# A nanobody against Limnohabitans HPr

A lysine on a strand of the target, the phosphocarrier protein HPr from an unclassified Limnohabitans, met the starting nanobody in three ways: through its charge, its backbone and side-chain packing. All structures here were predicted, and every outcome was computed from those models rather than measured.

Target: MIEHTLPVTLKLTGKAGLDPRVAAEFAMAAAQFDGDITVMCHGRTVNAKSVAQVMALGATHNDLVELHADGEHAQQAVNALIAVIQKG

Starting nanobody: EVQLVESGGGLVQAGGFLRLSCELRGSTLSRYGMAWFRQAPGKEREFVAGMSSDGDTLEFVKGRFTISRDNAKSTVYLQMSSLKPEDTAIYFCARNEGGVIVLNEGYYDYWGRGTQVTVSS

That lysine, target K11, formed a salt bridge with binder D56 in CDR2. In CDR3, binder I101 and L103 paired backbone to backbone with target K11 and T9, while binder V100 and Y107 leaned on a target helix at I82. Each mutant was compared with the parent sequence, the best design at that point. Residues belong to the binder unless assigned to the target.

## 1. E97P

Relative to the parent sequence, E97P was predicted to favor complex formation. Neither residue held a steady target contact, so contacts did not explain the gain, though proline may have restrained CDR3 in a useful shape. The replacement was carried forward.

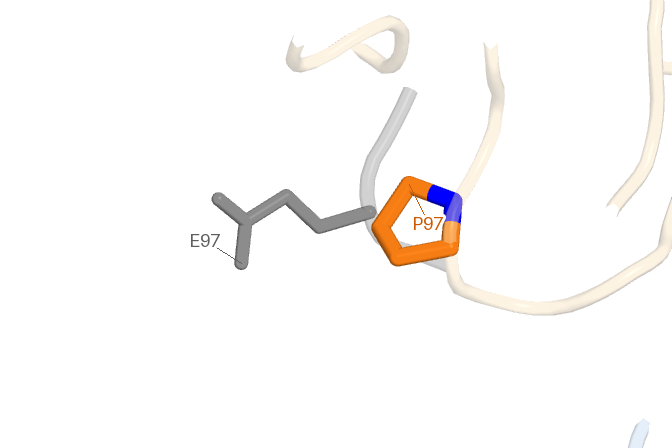
E97P has no target residue near enough to draw; close-ups show old side chains in gray, new ones in orange and target residues in blue. Only one of the repeated predictions is pictured each time, with dashes for its possible hydrogen bonds; a bond that most other predictions lack is treated as absent in the text.

## 2. L58F+G106Q

With L58F+G106Q in place, predicted binding fell sharply. F58 rested against target K11 and L64, which leucine had only grazed, while position 106 shifted its faint contact from target H4 to L6. Added packing was not enough, and neither replacement could be blamed alone.

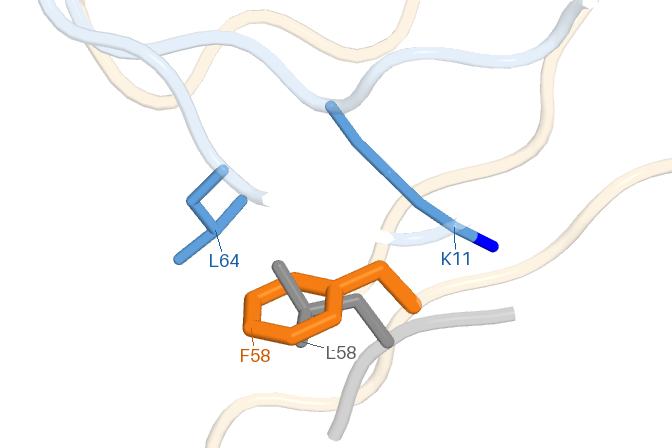
L58F beside target K11 and L64.

## 3. D54M+Y107A

The D54M+Y107A mutant looked like a long step backward in the model. Y107 had lain against target V8 and I82 and hydrogen-bonded to target Q75 and N79; alanine merely brushed target I2 and H4. That loss probably mattered more than position 54 losing its glancing contact with target G14.

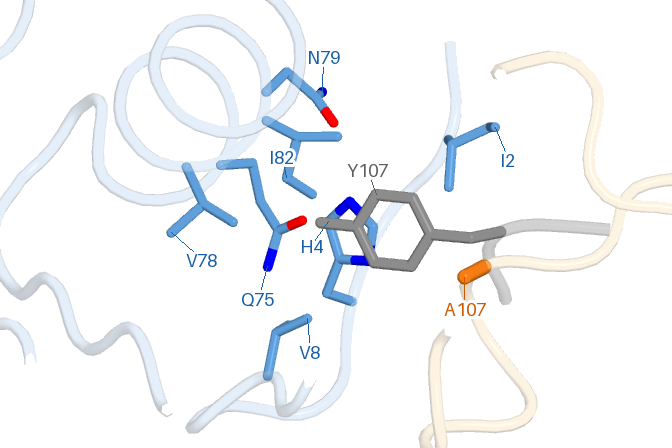
Y107A with target V8, Q75, N79 and I82.

## 4. D54E+V100L

Compared with the parent sequence, D54E+V100L seemed to favor the modelled complex. Position 54 still skimmed target G14, position 100 still sat against target Q86, and Y107 gained packing with target H4. Leucine may have fitted the helix surface better, but its effect was not isolated. Both replacements were kept.

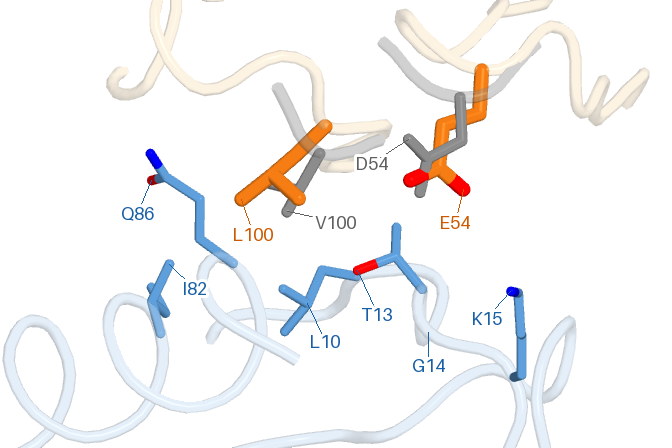
D54E+V100L near target G14, I82 and Q86.

## 5. E54D+L103Q+G106R+Y107W

With E54D+L103Q+G106R+Y107W in place, computed binding dropped steeply. In the parent, L103 had paired with target T9, the G106 backbone had bonded to target H4, and Y107 had spanned strand and helix. The mutant could not be placed reliably, leaving its contacts unknown.

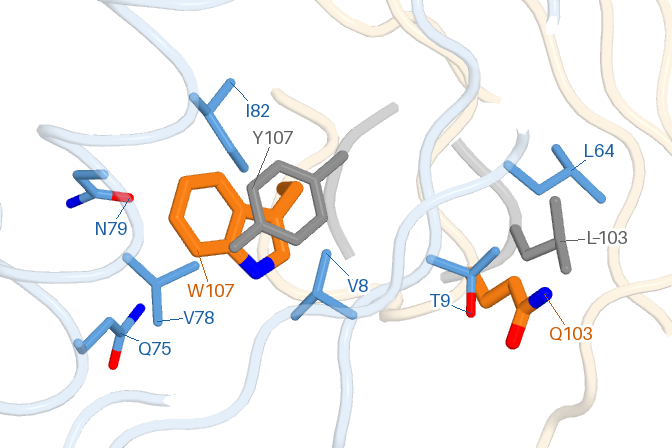
L103Q+Y107W with target V8, T9 and I82.

## 6. Y107S

Honestly, the Y107S mutant looked like a major predicted setback. Serine made one hydrogen bond, to target H4, giving up packing on target H4, V8 and I82 and bonds to target Q75 and N79. G106 also lost its bond to target H4. P97 reached target I2, but apparently nothing in this mutant made up for the ring.

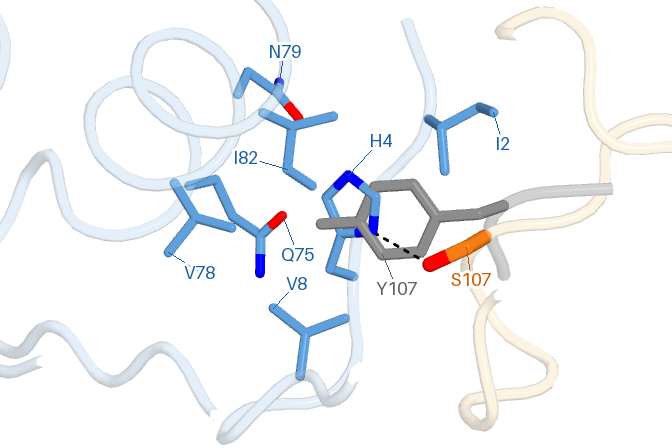
Y107S among target H4, V8, N79 and I82.

## 7. G98R+I101L+L103D+N104V

Relative to the parent sequence, G98R+I101L+L103D+N104V was predicted to strongly disfavor complex formation. No trustworthy pose emerged. Three of the replaced residues had lined the target from T5 to K11, so disturbing that run of hydrogen bonds was a plausible cause.

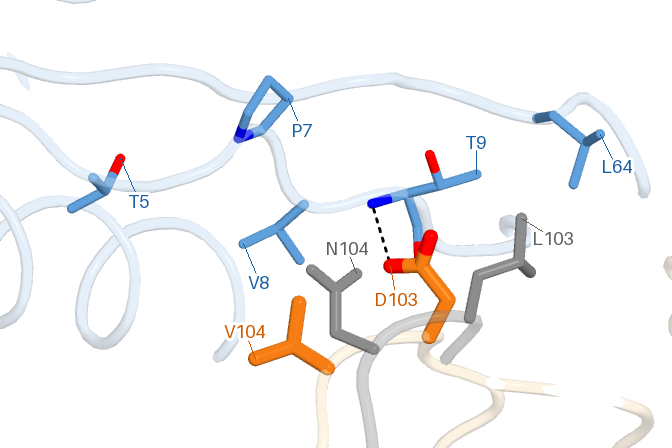
L103D+N104V along target P7, V8 and T9.

## 8. P97D+L103N+N104V+Y108F

With P97D+L103N+N104V+Y108F in place, expected binding fell a long way. N103 preserved the pairing with target T9 and added a bond, but V104 lost asparagine's bonds to the target backbone at T5, P7 and T9, the likeliest cost. Y107 also slipped off target H4 and V8. Positions 97 and 108 had no stable contacts before or after.

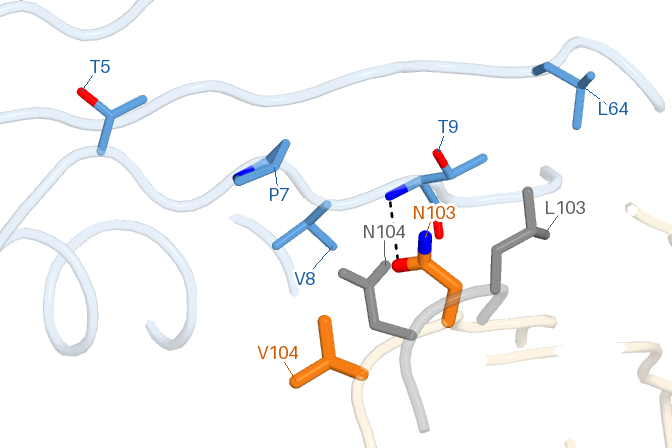
L103N+N104V beside target T5, P7 and T9.

## 9. D56N+G98L

The D56N+G98L mutant looked like a step backward in prediction. Both positions had made only light contact; now N56 hydrogen-bonded to target K11 and N62, and L98 engaged target Q86. However, V102 left target L10 and N104 lost its bond to target T5, which may have outweighed those gains.

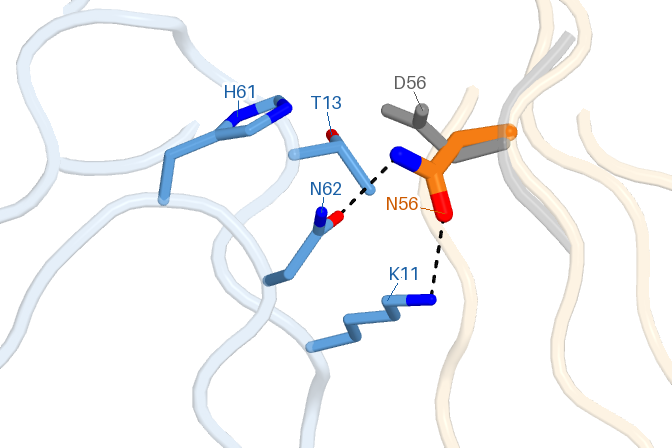
D56N with target K11, T13 and N62.

## 10. N104V

Against the parent sequence, N104V seemed to greatly disfavor the computed complex. Valine still lay on target V8, but its hydrocarbon side chain could not bond to the target backbone at T5, P7 and T9. This lone replacement suggested that the amide anchored the loop by satisfying exposed backbone groups.

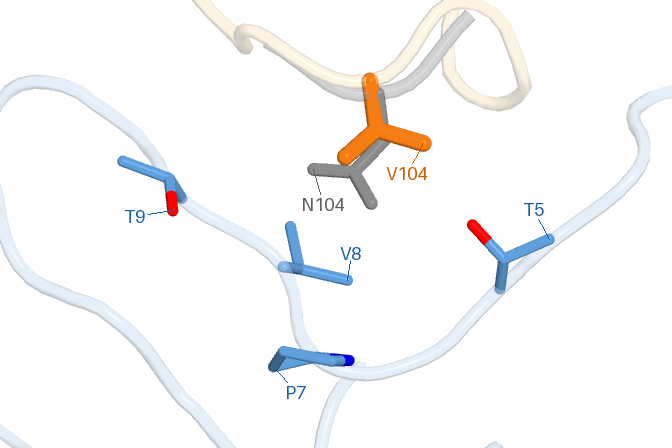
N104V facing target T5, P7, V8 and T9.

## 11. I101F+Y107G

With I101F+Y107G in place, predicted binding plunged. The pair put a bulkier side chain where isoleucine had met target K11 and removed the ring covering target V8 and I82. Without a dependable pose, contacts could not explain the drop.

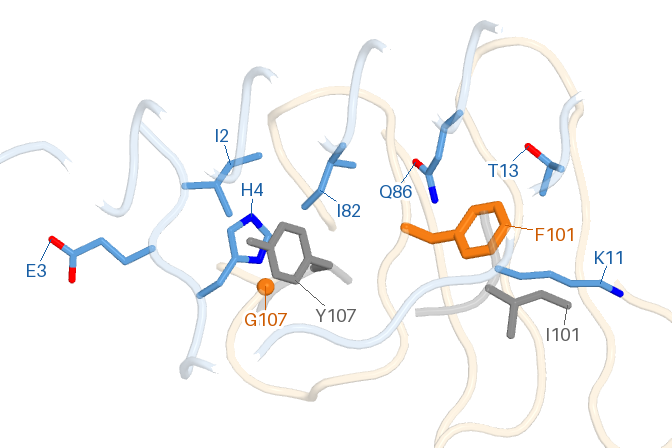
I101F+Y107G with target H4, K11 and I82.

## 12. G98R+Y107F

The G98R+Y107F mutant looked like a setback in the model. R98 gained packing on target I82 and bonds to target Q86, and F107 retained the ring's packing. Losing the hydroxyl removed bonds to target Q75 and N79, and G106 let go of target H4. Those losses may have been responsible, although arginine could also have contributed.

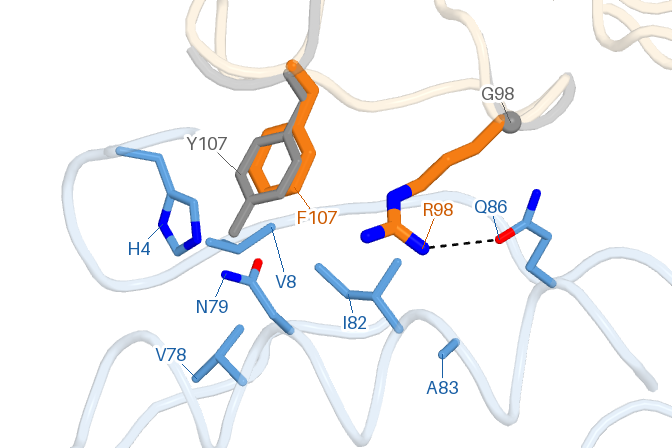
G98R+Y107F near target N79, I82 and Q86.

## 13. N104V+G106E

Relative to the parent sequence, N104V+G106E was computed to heavily disfavor complex formation. V104 again lacked the bonds to the target backbone, and E106 lost glycine's bond to target H4. A new bond from E54 to target G14 apparently could not compensate.

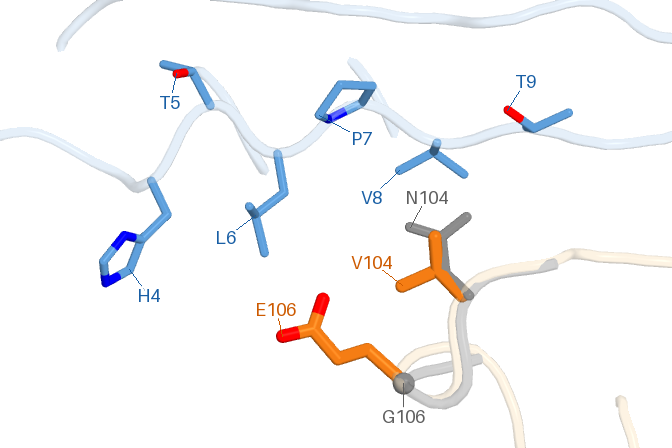
N104V+G106E along target H4, T5, P7 and T9.

## 14. L100P

With L100P in place, modelled binding fell markedly. Proline scarcely reached target Q86, where leucine had rested, and G106 lost its bond to target H4. Its rigid ring may also have distorted the loop just before the strand pairing.

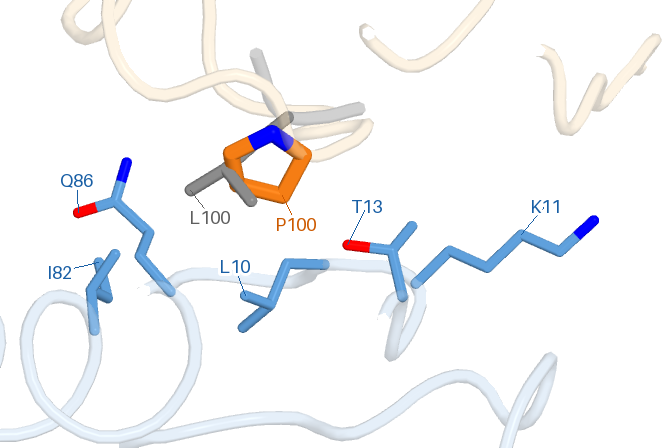
L100P beside target L10, I82 and Q86.

## 15. L100T

Honestly, the L100T mutant looked like a large predicted step backward. Threonine still met target Q86 and D56 gained packing on target T13, but V102 came off target L10. Since similarly shaped valine had served here, the hydroxyl probably suited the nonpolar surroundings of target L10 and I82 poorly.

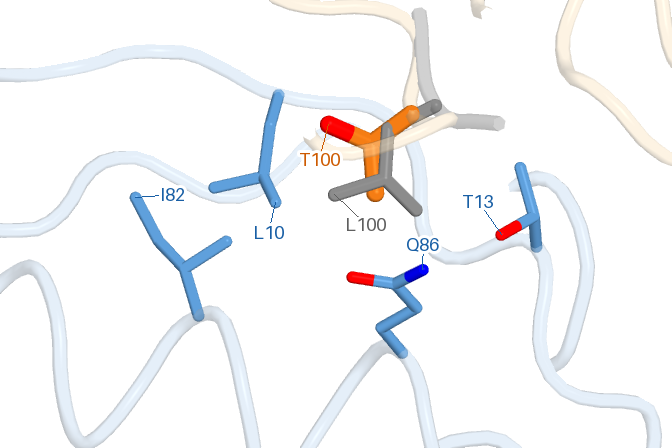
L100T beside target L10, I82 and Q86.

## 16. E54N+D56I+L103D+N104V

Compared with the parent sequence, E54N+D56I+L103D+N104V was expected to strongly disfavor complex formation. N54 bonded to target T13, I56 spread over target K11, T13, H61 and N62, and D103 added bonds to target T9. Yet the N104 bonds were gone, along with contacts to target H4 and L10, and those losses seemingly dominated.

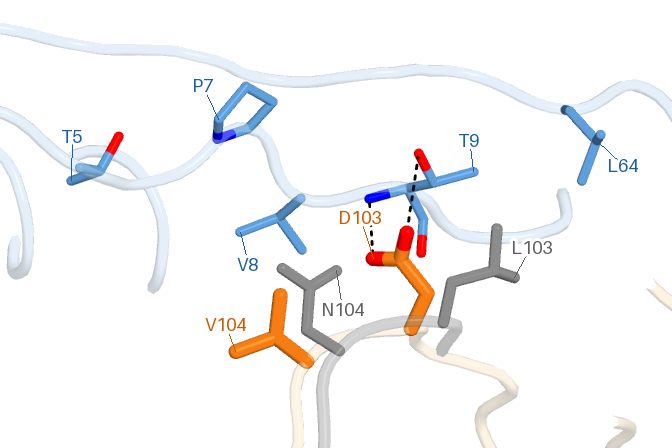
L103D+N104V with target T5, P7, V8 and T9.

## 17. G98L+L100V+G106K+Y107S

With G98L+L100V+G106K+Y107S in place, predicted binding rose. S107 again traded tyrosine's contacts for a bond to target H4, but now L98 covered target I82 and V100 nestled against target L10, I82 and Q86. K106 lay along target H4 and T5 in place of glycine's backbone bond, and P97 and D109 reached target I2.

Y107S had fared badly alone, and G98L had lost ground alongside D56N. Here the aliphatic residues may have taken over the ring's role on the helix, though no single replacement could be credited. All four were carried forward.

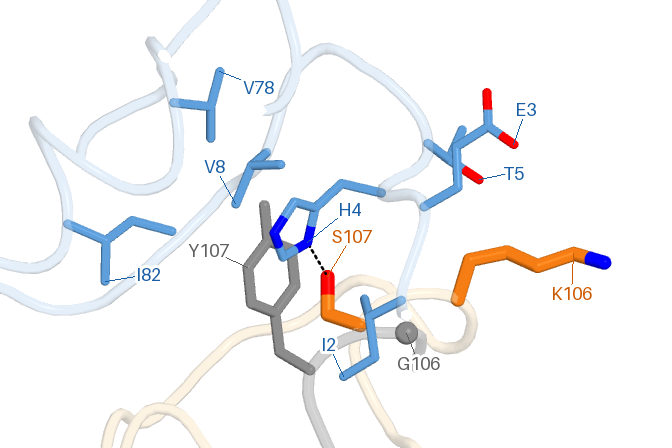
G106K+Y107S with target I2, H4, T5 and I82.

## 18. S53D+L103Y

The S53D+L103Y mutant looked like a severe setback in prediction. S53 had hydrogen-bonded to target Q86, and L103 had lain against target T9. Either the new charge or the larger ring could have interfered, but the pose was too uncertain to tell.

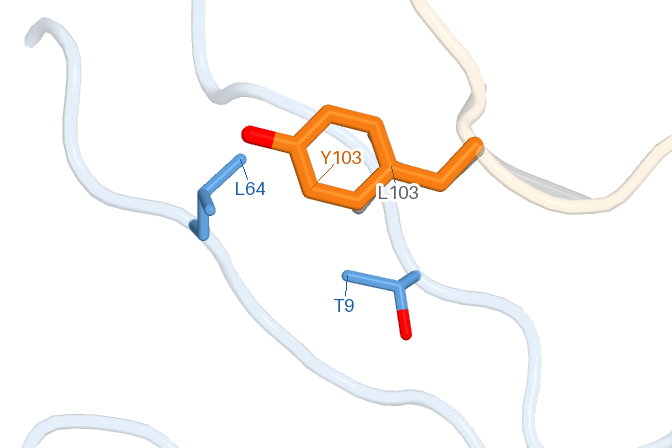
L103Y, laid onto the parent's pose, beside target T9 and L64.

## 19. S107P

Relative to the parent sequence, S107P seemed to sharply disfavor the modelled complex. Proline lost serine's bond to target H4 and only grazed target V8. N104 and K106 lost contacts with target T5, and P97 with target I2, suggesting that the constrained backbone displaced the surrounding loop.

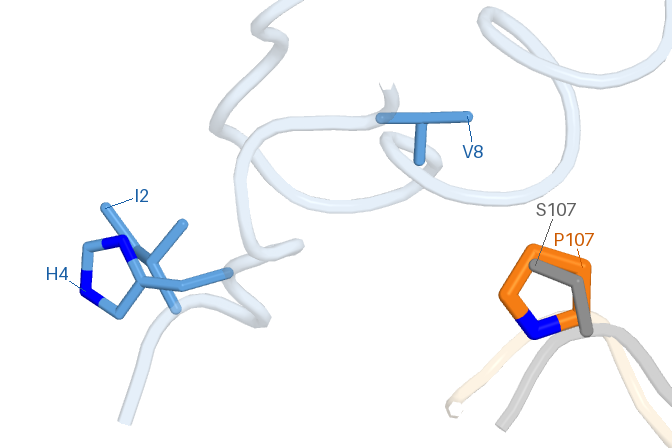
S107P near target I2, H4 and V8.

## What this target wants from a binder

The best design was mutant 17, predicted to bind far better than the starting nanobody. It carried D54E+E97P+G98L+G106K+Y107S, with position 100 back at valine.

Final nanobody: EVQLVESGGGLVQAGGFLRLSCELRGSTLSRYGMAWFRQAPGKEREFVAGMSSEGDTLEFVKGRFTISRDNAKSTVYLQMSSLKPEDTAIYFCARNPLGVIVLNEKSYDYWGRGTQVTVSS

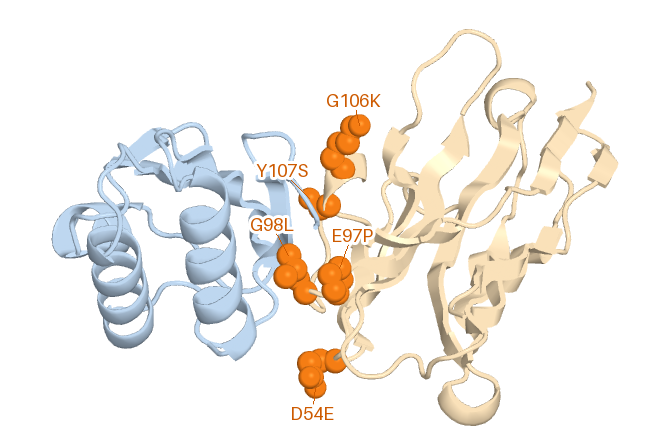
The final complex shows the target in pale blue, the binder in pale orange and side chains changed from the start as orange spheres.

The predictions favored a CDR3 running along the target strand, with I101 and L103 pairing with target K11 and T9, V102 on target L10, and the N104 amide bonding to the target backbone. Every mutant carrying N104V fared far worse. Positions 101 and 103 were changed only in combinations, so their preference for aliphatic side chains was less certain.

The models also favored proline at 97, valine or leucine at 100, and nonpolar cover for target I82. That cover came from Y107, or from L98 and V100 when K106 and S107 engaged target H4. They argued against proline at 100 or 107, threonine at 100, and removing the Y107 ring without compensation. Extra CDR2 contacts never improved predicted binding when CDR3 lost part of its hold.